The target was carbonic anhydrase, with the sequence: MSSDTPKNSTEFVAGNATIVGDVNLGKKTGIWFGAVLRADNDSITVGDGSNIQDNCVVHVSDKHPVTIGKDVSIGHGAIVHGCTIKDRVLVGMGAIILNGAEIGEDTIIGAGAVVTENKVIPPGSLVMGVPGKVIKELTEEQKISIERNAEIYRGLAERYANE

The starting design was a 91-residue minibinder: GPGENEPLSDEERAAYKAELKETYDEMVDAGMPKEEAAYIVENFLDLLDADDGDPEYARARRRAMRVLRRFKPVLLAHGRAYRAVAERQAQ

Co-folded model of the target and the binder:
Amino acid sequence: MSSDTPKNSTEFVAGNATIVGDVNLGKKTGIWFGAVLRADNDSITVGDGSNIQDNCVVHVSDKHPVTIGKDVSIGHGAIVHGCTIKDRVLVGMGAIILNGAEIGEDTIIGAGAVVTENKVIPPGSLVMGVPGKVIKELTEEQKISIERNAEIYRGLAERYANE
Amino acid sequence: GPGENEPLSDEERAAYKAELKETYDEMVDAGMPKEEAAYIVENFLDLLDADDGDPEYARARRRAMRVLRRFKPVLLAHGRAYRAVAERQAQ
Repeated sequence: MSSDTPKNSTEFVAGNATIVGDVNLGKKTGIWFGAVLRADNDSITVGDGSNIQDNCVVHVSDKHPVTIGKDVSIGHGAIVHGCTIKDRVLVGMGAIILNGAEIGEDTIIGAGAVVTENKVIPPGSLVMGVPGKVIKELTEEQKISIERNAEIYRGLAERYANE
Repeated sequence: GPGENEPLSDEERAAYKAELKETYDEMVDAGMPKEEAAYIVENFLDLLDADDGDPEYARARRRAMRVLRRFKPVLLAHGRAYRAVAERQAQ
């Protein structure tokens, strides 16, 4: 197989979304209304089954790429900047995740939380506040809910893919 | 403010939950799919119910509700965009 062809397996990209630079979208992903993915100084990678909701900004700095794992939901209006987000993470609406932060799998970042630069969040965490702090471990039901919610957005992306 | 650090009262929790129910109805009425609207509301209910007694987290919960209110116009516009796409595809 030719190695020169870029891979972009996204299910749905809204007509008013902006995607610039080295952006790699996995299978069954959805990029929603007004989202901006801007990889002008490093790369953005979005793993299979993930969604970037309305008016999100995903941006990089030099030597600070964005890596988003599988089955991740980036909530409306969130800012994901130069950070690593592992599999099965829910980023709440309006949350901000800054350069060098690492978010462990099976984690919920609460709405409006700010995860500061270089902060490392262990897997299975509920994070709230400014600055974002782990306040408890997620229950198994909450972890399953993260996967279920990603599935909802995959279904929505498939439904609206004709745009 | 100083009141932000006090634990949420039962009355405040009930008021927030009623606000979430109203917001769900508004999002669906604007055109948002019910499953997405339910997902959003459930996320906020989870935050309200995650009580460890720490006053800082009462403040974080109040902040989360303020974020929802600030983003409500965006959520309603999102619902209207969904409705518009669905109407074009049905024609």

All structures described here were computed models, and all binding outcomes were predictions drawn from them rather than measurements.

## Variant 1: Y39F

The mutation Y39F, in helix 2 of the binder, left predicted affinity essentially unchanged. Tyrosine had rested against N149 and Y153 on a target helix, whereas phenylalanine kept N149 and exchanged Y153 for the target's L90. The hydroxyl group therefore seemed to contribute little, and the starting design remained the baseline.

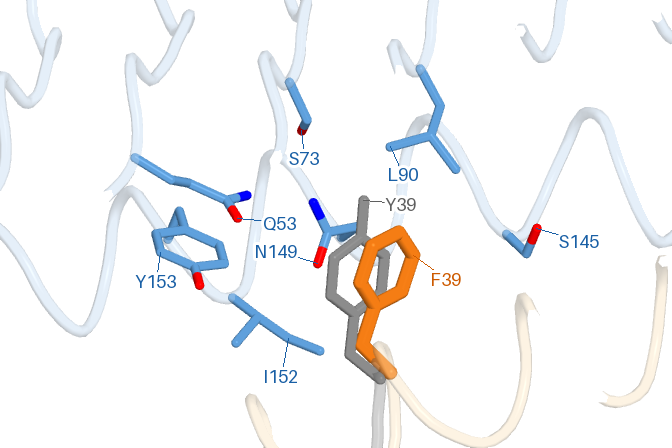
Y39F, with the old side chain in gray, the new one in orange, and target residues including L90, N149 and Y153 in blue. Only one of the repeated predictions is pictured each time, with dashes for its possible hydrogen bonds; the text counts only contacts that most of the models share.

## Variant 2: Y39V

With Y39V, predicted affinity was far higher. Valine retained the contact with target N149 and gave up Y153. Elsewhere, binder E35 gained target L156, while binder H78 lost target H76. Since removing only the hydroxyl had made no difference, the aromatic ring was probably too bulky for the helices to settle together. This variant became the baseline.

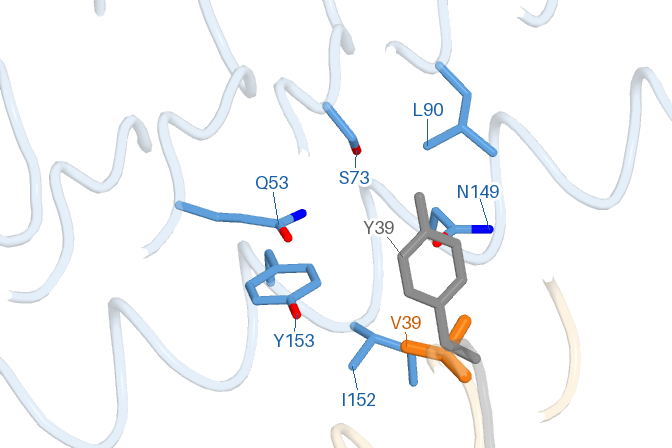
Y39V among target residues including L90, N149, I152 and Y153.

## Variant 3: I40Q

I40Q, at the next position in helix 2, came out behind the baseline in the prediction. Glutamine preserved the isoleucine's contact with target H76 and added hydrogen bonds to target Q53 and Y153, while binder D46 gained one to target S145. These bonds may not have repaid the cost of removing water from a polar amide, and I40 was retained.

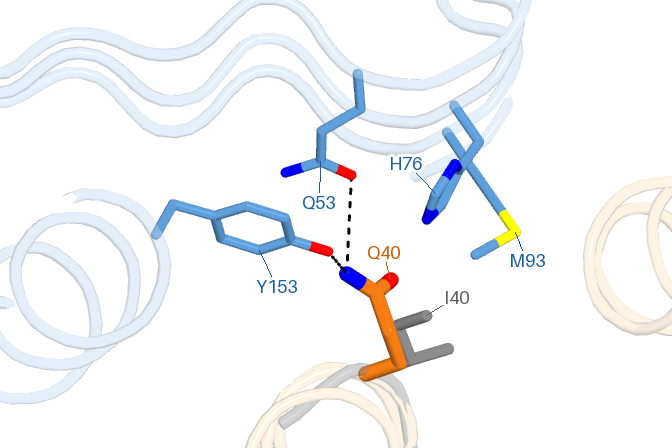
I40Q beside target Q53, H76, M93 and Y153.

## Variant 4: F44W+Q89E

The pair F44W+Q89E was far inferior by the score and was discarded. In helix 2, tryptophan met the same target residues as phenylalanine, M93 and A111, but with a larger ring to accommodate. In helix 3, Q89 had hydrogen-bonded to the target backbone at R159 and N162; glutamate lost those bonds and brought a negative charge near target E163. The salt bridge from binder E42 to target R148 also disappeared. Crowding, repulsion or both could have been responsible.

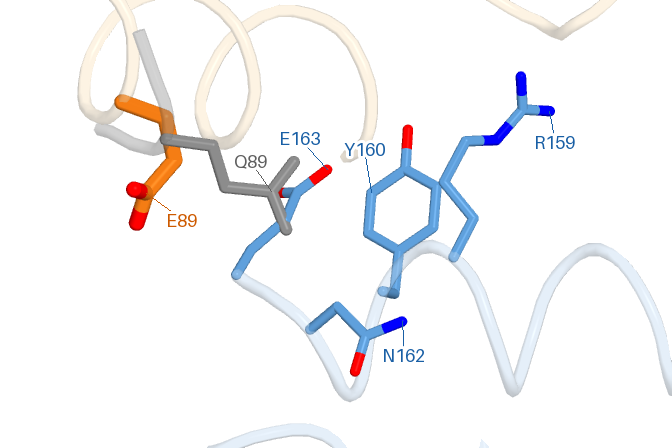
Q89E with target R159, Y160, N162 and E163.

## Variant 5: Y57V

Y57V, in helix 3, came out ahead in the prediction and was carried forward. Tyrosine had spread across L126, M128 and I135 on the target's strands. Valine touched only I135, while binder L47 gained a contact with target G110. A compact hydrophobic group may have let the neighboring binder surface sit more comfortably, even though the side chain itself covered less of the target.

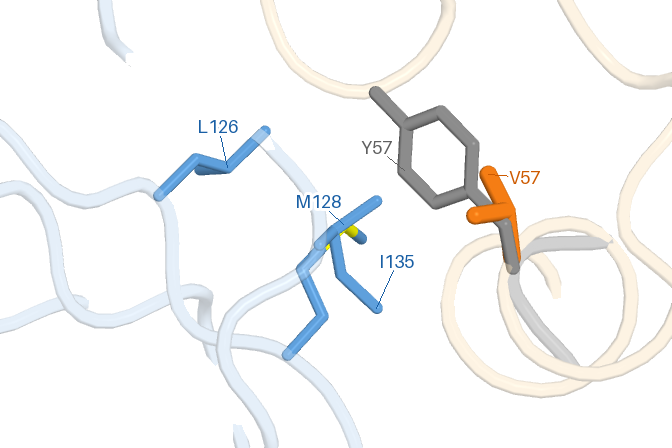
Y57V facing target L126, M128 and I135.

## Variant 6: V39H

Predicted affinity was far lower with V39H. Where valine had contacted just N149 of the target, histidine hydrogen-bonded to that residue and also reached S145 and I152. However, binder N43 lost its own hydrogen bond to N149, and binder E35 and Y82 lost target L156 and F33, respectively. As with tyrosine and phenylalanine, a ring appeared to suit this position poorly, so the baseline kept valine.

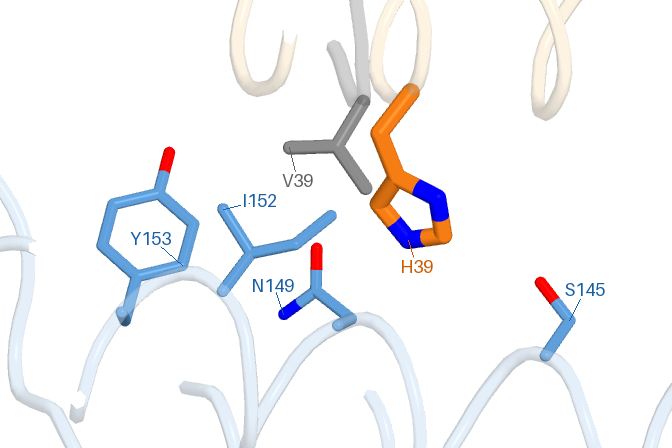
V39H alongside target S145, N149, I152 and Y153.

## Variant 7: D46I

D46I, in helix 2, finished level with the baseline in the prediction. Aspartate had only grazed target S145, whereas isoleucine lay against target I108 and Q142, and binder N43 picked up target L90. The site evidently had room for a hydrophobic side chain, but the added contacts brought no clear benefit, and the mutation was not adopted from this variant.

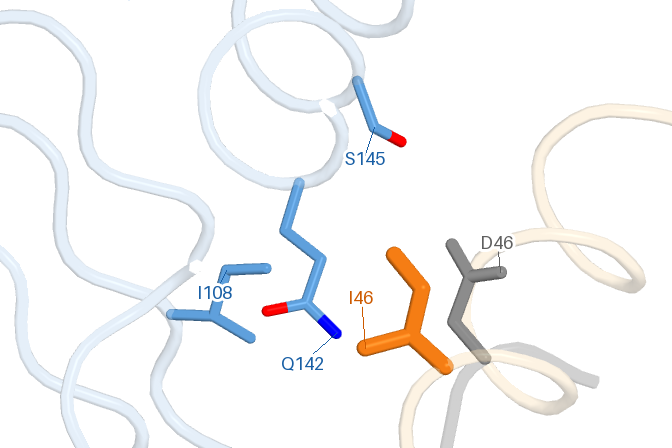
D46I near target I108, Q142 and S145.

## Variant 8: F44W+A60V

F44W+A60V came out far behind in the prediction and was dropped. In the baseline, F44 in helix 2 contacted target M93 and A111, and A60 in helix 3 contacted target M128. The variant could not be placed reliably on the target, so its contacts were unknown. Both mutations added bulk at the interface. A second large loss involving F44W cast suspicion on tryptophan, although it was never tested alone.

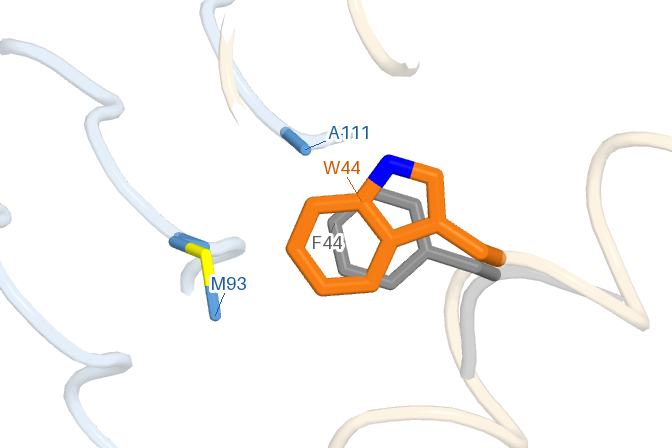
F44W with target M93 and A111, shown by superimposing the variant on the baseline's pose.

## Variant 9: L68I

By the score, L68I in helix 3 was about equal to the baseline. Leucine had leaned on target M93, which isoleucine scarcely reached, but binder A64 and V67 both gained contact with target A111. Moving the branch point of the side chain seemed to redistribute hydrophobic packing without improving it, and L68 stayed.

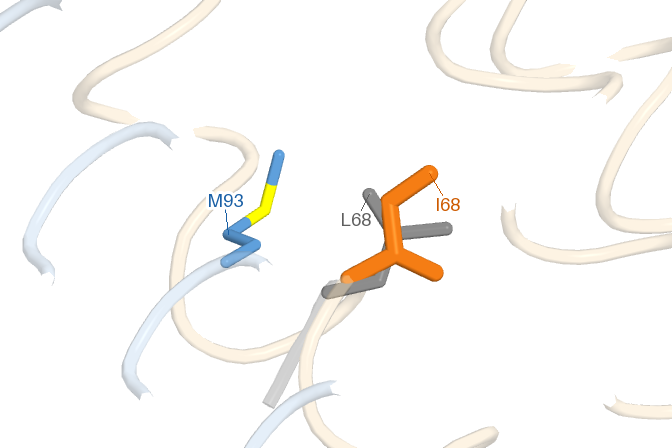
L68I next to target M93.

## Variant 10: I40Y

The I40Y variant had far lower predicted affinity and was set aside. Isoleucine had sat just within reach of target H76, M93 and Y153. Tyrosine lay against M93 and hydrogen-bonded to target Q53, H76 and Y153. Meanwhile, binder P33 and E35 lost target L156, and E35 lost its salt bridge to target R159. Together with I40Q, this suggested that a longer, polar side chain cost more here than its hydrogen bonds returned.

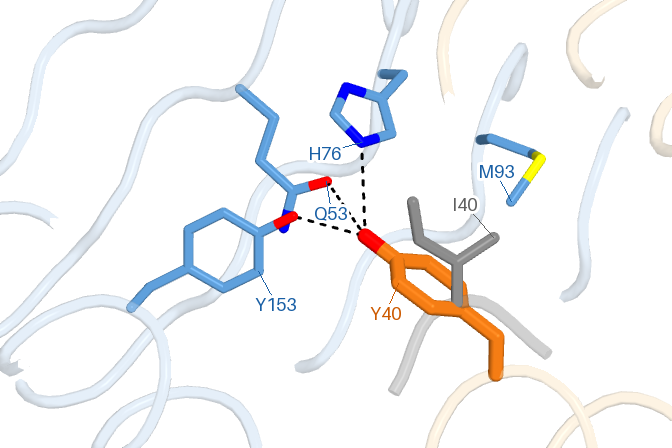
I40Y amid target Q53, H76, M93 and Y153.

## Variant 11: E42W

E42W, in helix 2, made no appreciable difference to predicted affinity. Glutamate had formed a salt bridge with target R148, while tryptophan merely brushed target S145. That bridge was apparently dispensable, as ion pairs exposed to water often are. The baseline did not change.

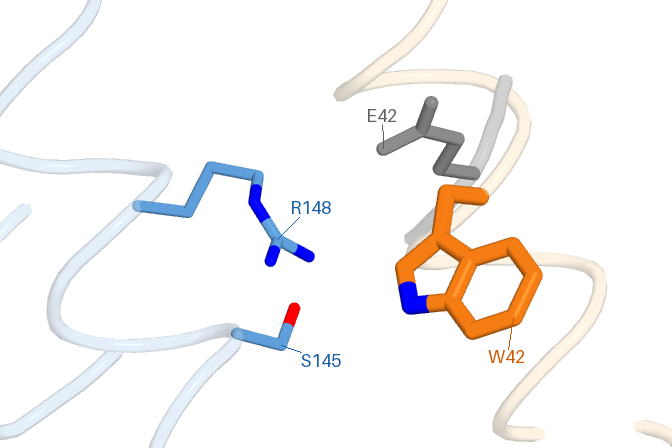
E42W with target S145 and R148.

## Variant 12: F71L+Y82S

The helix 3 mutations F71L+Y82S were together superior by the score, and both entered the baseline. F71 had contacted G77, M93 and G94 in the target's loops, of which leucine kept only M93. Y82 had lain against target W32, F33 and Y160, whereas serine hydrogen-bonded to Y160. Binder H78 also gained target W32 and H76, although binder V67 lost M93. Smaller side chains may have let this helix settle against the loops, but neither mutation could be credited separately.

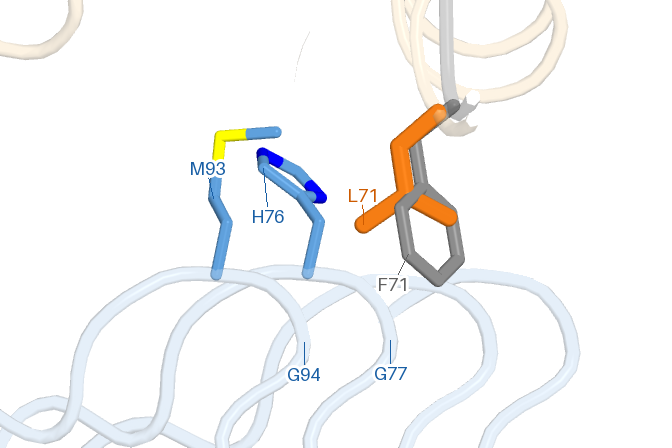
F71L beside target H76, G77, M93 and G94.

## Variant 13: D46I+R61I

Predicted affinity was higher for D46I+R61I, which became the baseline. I46 again replaced a marginal contact at target S145 with packing against I108 and Q142, and binder V39, N43 and A64 gained target I152, L90 and A111, respectively. Position 61, in helix 3, only skimmed target M128 as either arginine or isoleucine. Because D46I alone had been neutral on an earlier baseline, the gain could have reflected R61I, the combination or the changed background; the contacts did not settle which.

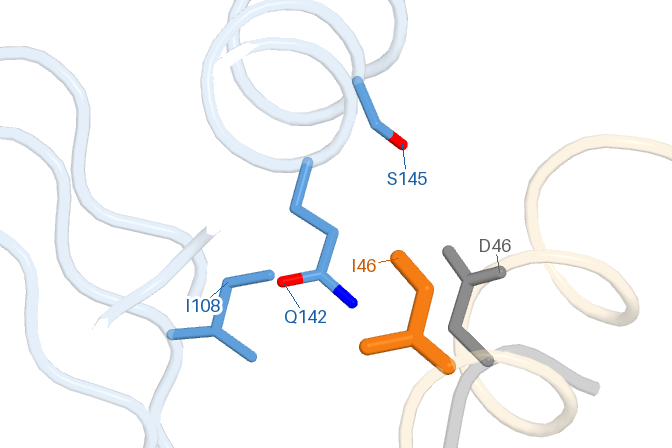
D46I, from D46I+R61I, with target I108, Q142 and S145.

## Variant 14: I46D+L47A

I46D+L47A, in helix 2, proved inferior by the score and was not kept. Restoring aspartate removed the contact with target I108 and left little with Q142. L47 had rested on target G110 and M128, but alanine hardly reached M128, and binder N43 also lost target L90. Reduced hydrophobic coverage of the target's strands was a plausible cause, although each mutation's share was unresolved.

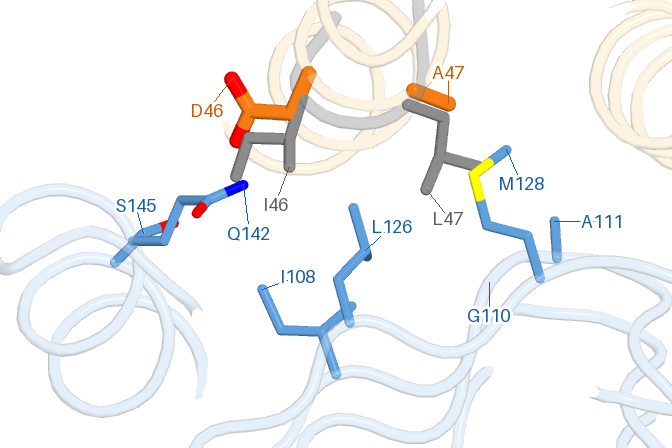
I46D+L47A opposite target residues including I108, G110, M128 and Q142.

## Variant 15: L68F

L68F came out neither ahead nor behind in the prediction. Phenylalanine contacted target M93, as leucine had. Taken with L68I, this suggested that the position tolerated hydrophobic side chains of several shapes, and the baseline retained leucine.

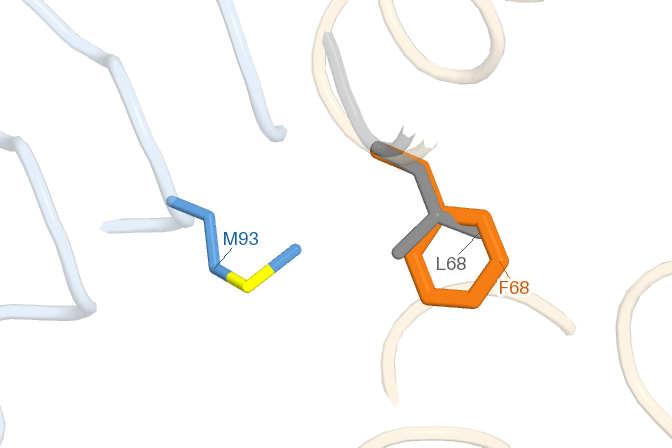
L68F adjacent to target M93.

## Variant 16: I61F+V74I

With I61F+V74I, both in helix 3, predicted affinity stayed about the same. Position 61 remained at the fringe of target M128. I74 reached target D54 and N55 more fully than valine had, and binder V57 gained M128. Extra hydrocarbon against polar loop residues probably offered little, and neither mutation was carried forward.

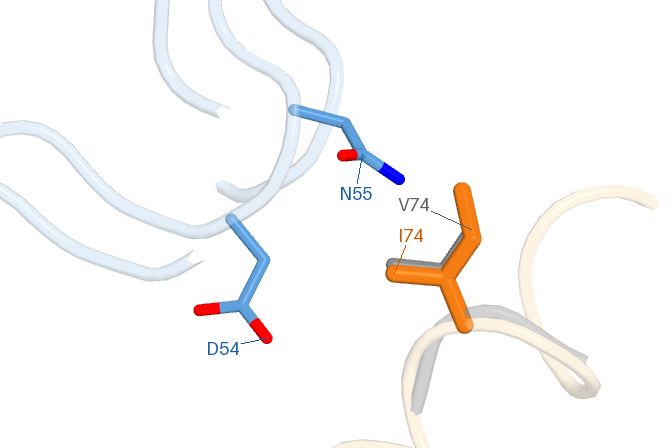
V74I near target D54 and N55.

## The final design and the target's preferences

The best design overall was variant 13, which carried Y39V+D46I+Y57V+R61I+F71L+Y82S. Its interface was modeled with confidence, and its predicted affinity was far higher than that of the starting design.

Its sequence was: GPGENEPLSDEERAAYKAELKETYDEMVDAGMPKEEAAVIVENFLILLDADDGDPEVARAIRRAMRVLRRLKPVLLAHGRASRAVAERQAQ

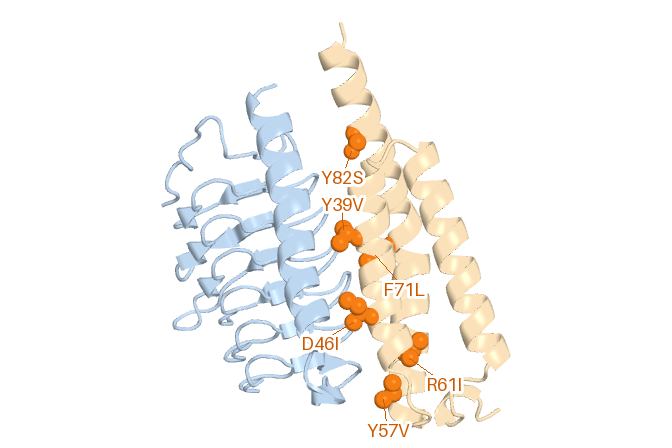
The final complex, with the target in pale blue, the binder in pale orange, and side chains that differ from the start as orange spheres.

The predictions favored a largely hydrophobic face built from binder helices 2 and 3. Binder F44, V67, L68, L71 and L75 gathered around target M93, while I46, L47, V57 and A60 covered the target's strands at I108, M128 and I135. Polar contacts accompanied them, including hydrogen bonds from binder E36, N43, H78 and S82 to target Y153, N149, D54 and Y160, respectively, and salt bridges from binder E56 and R88 to target K133 and E163. Many of these positions were never varied, so their importance was inferred from the model alone.

The clearest predicted preferences in the binder were for valine over ring-bearing residues at 39 and 57, and for nonpolar isoleucine at 40. Leucine at 71 with serine at 82, and isoleucines at 46 and 61, were favored as pairs, whereas 42 and 68 tolerated the changes tried. The predictions disfavored histidine at 39 and longer polar residues at 40, even when these added hydrogen bonds. On the weaker evidence of paired mutations, they also argued against extra bulk at 44 and 60, a negative charge at 89 near target E163, and loss of the hydrophobic side chains at 46 and 47.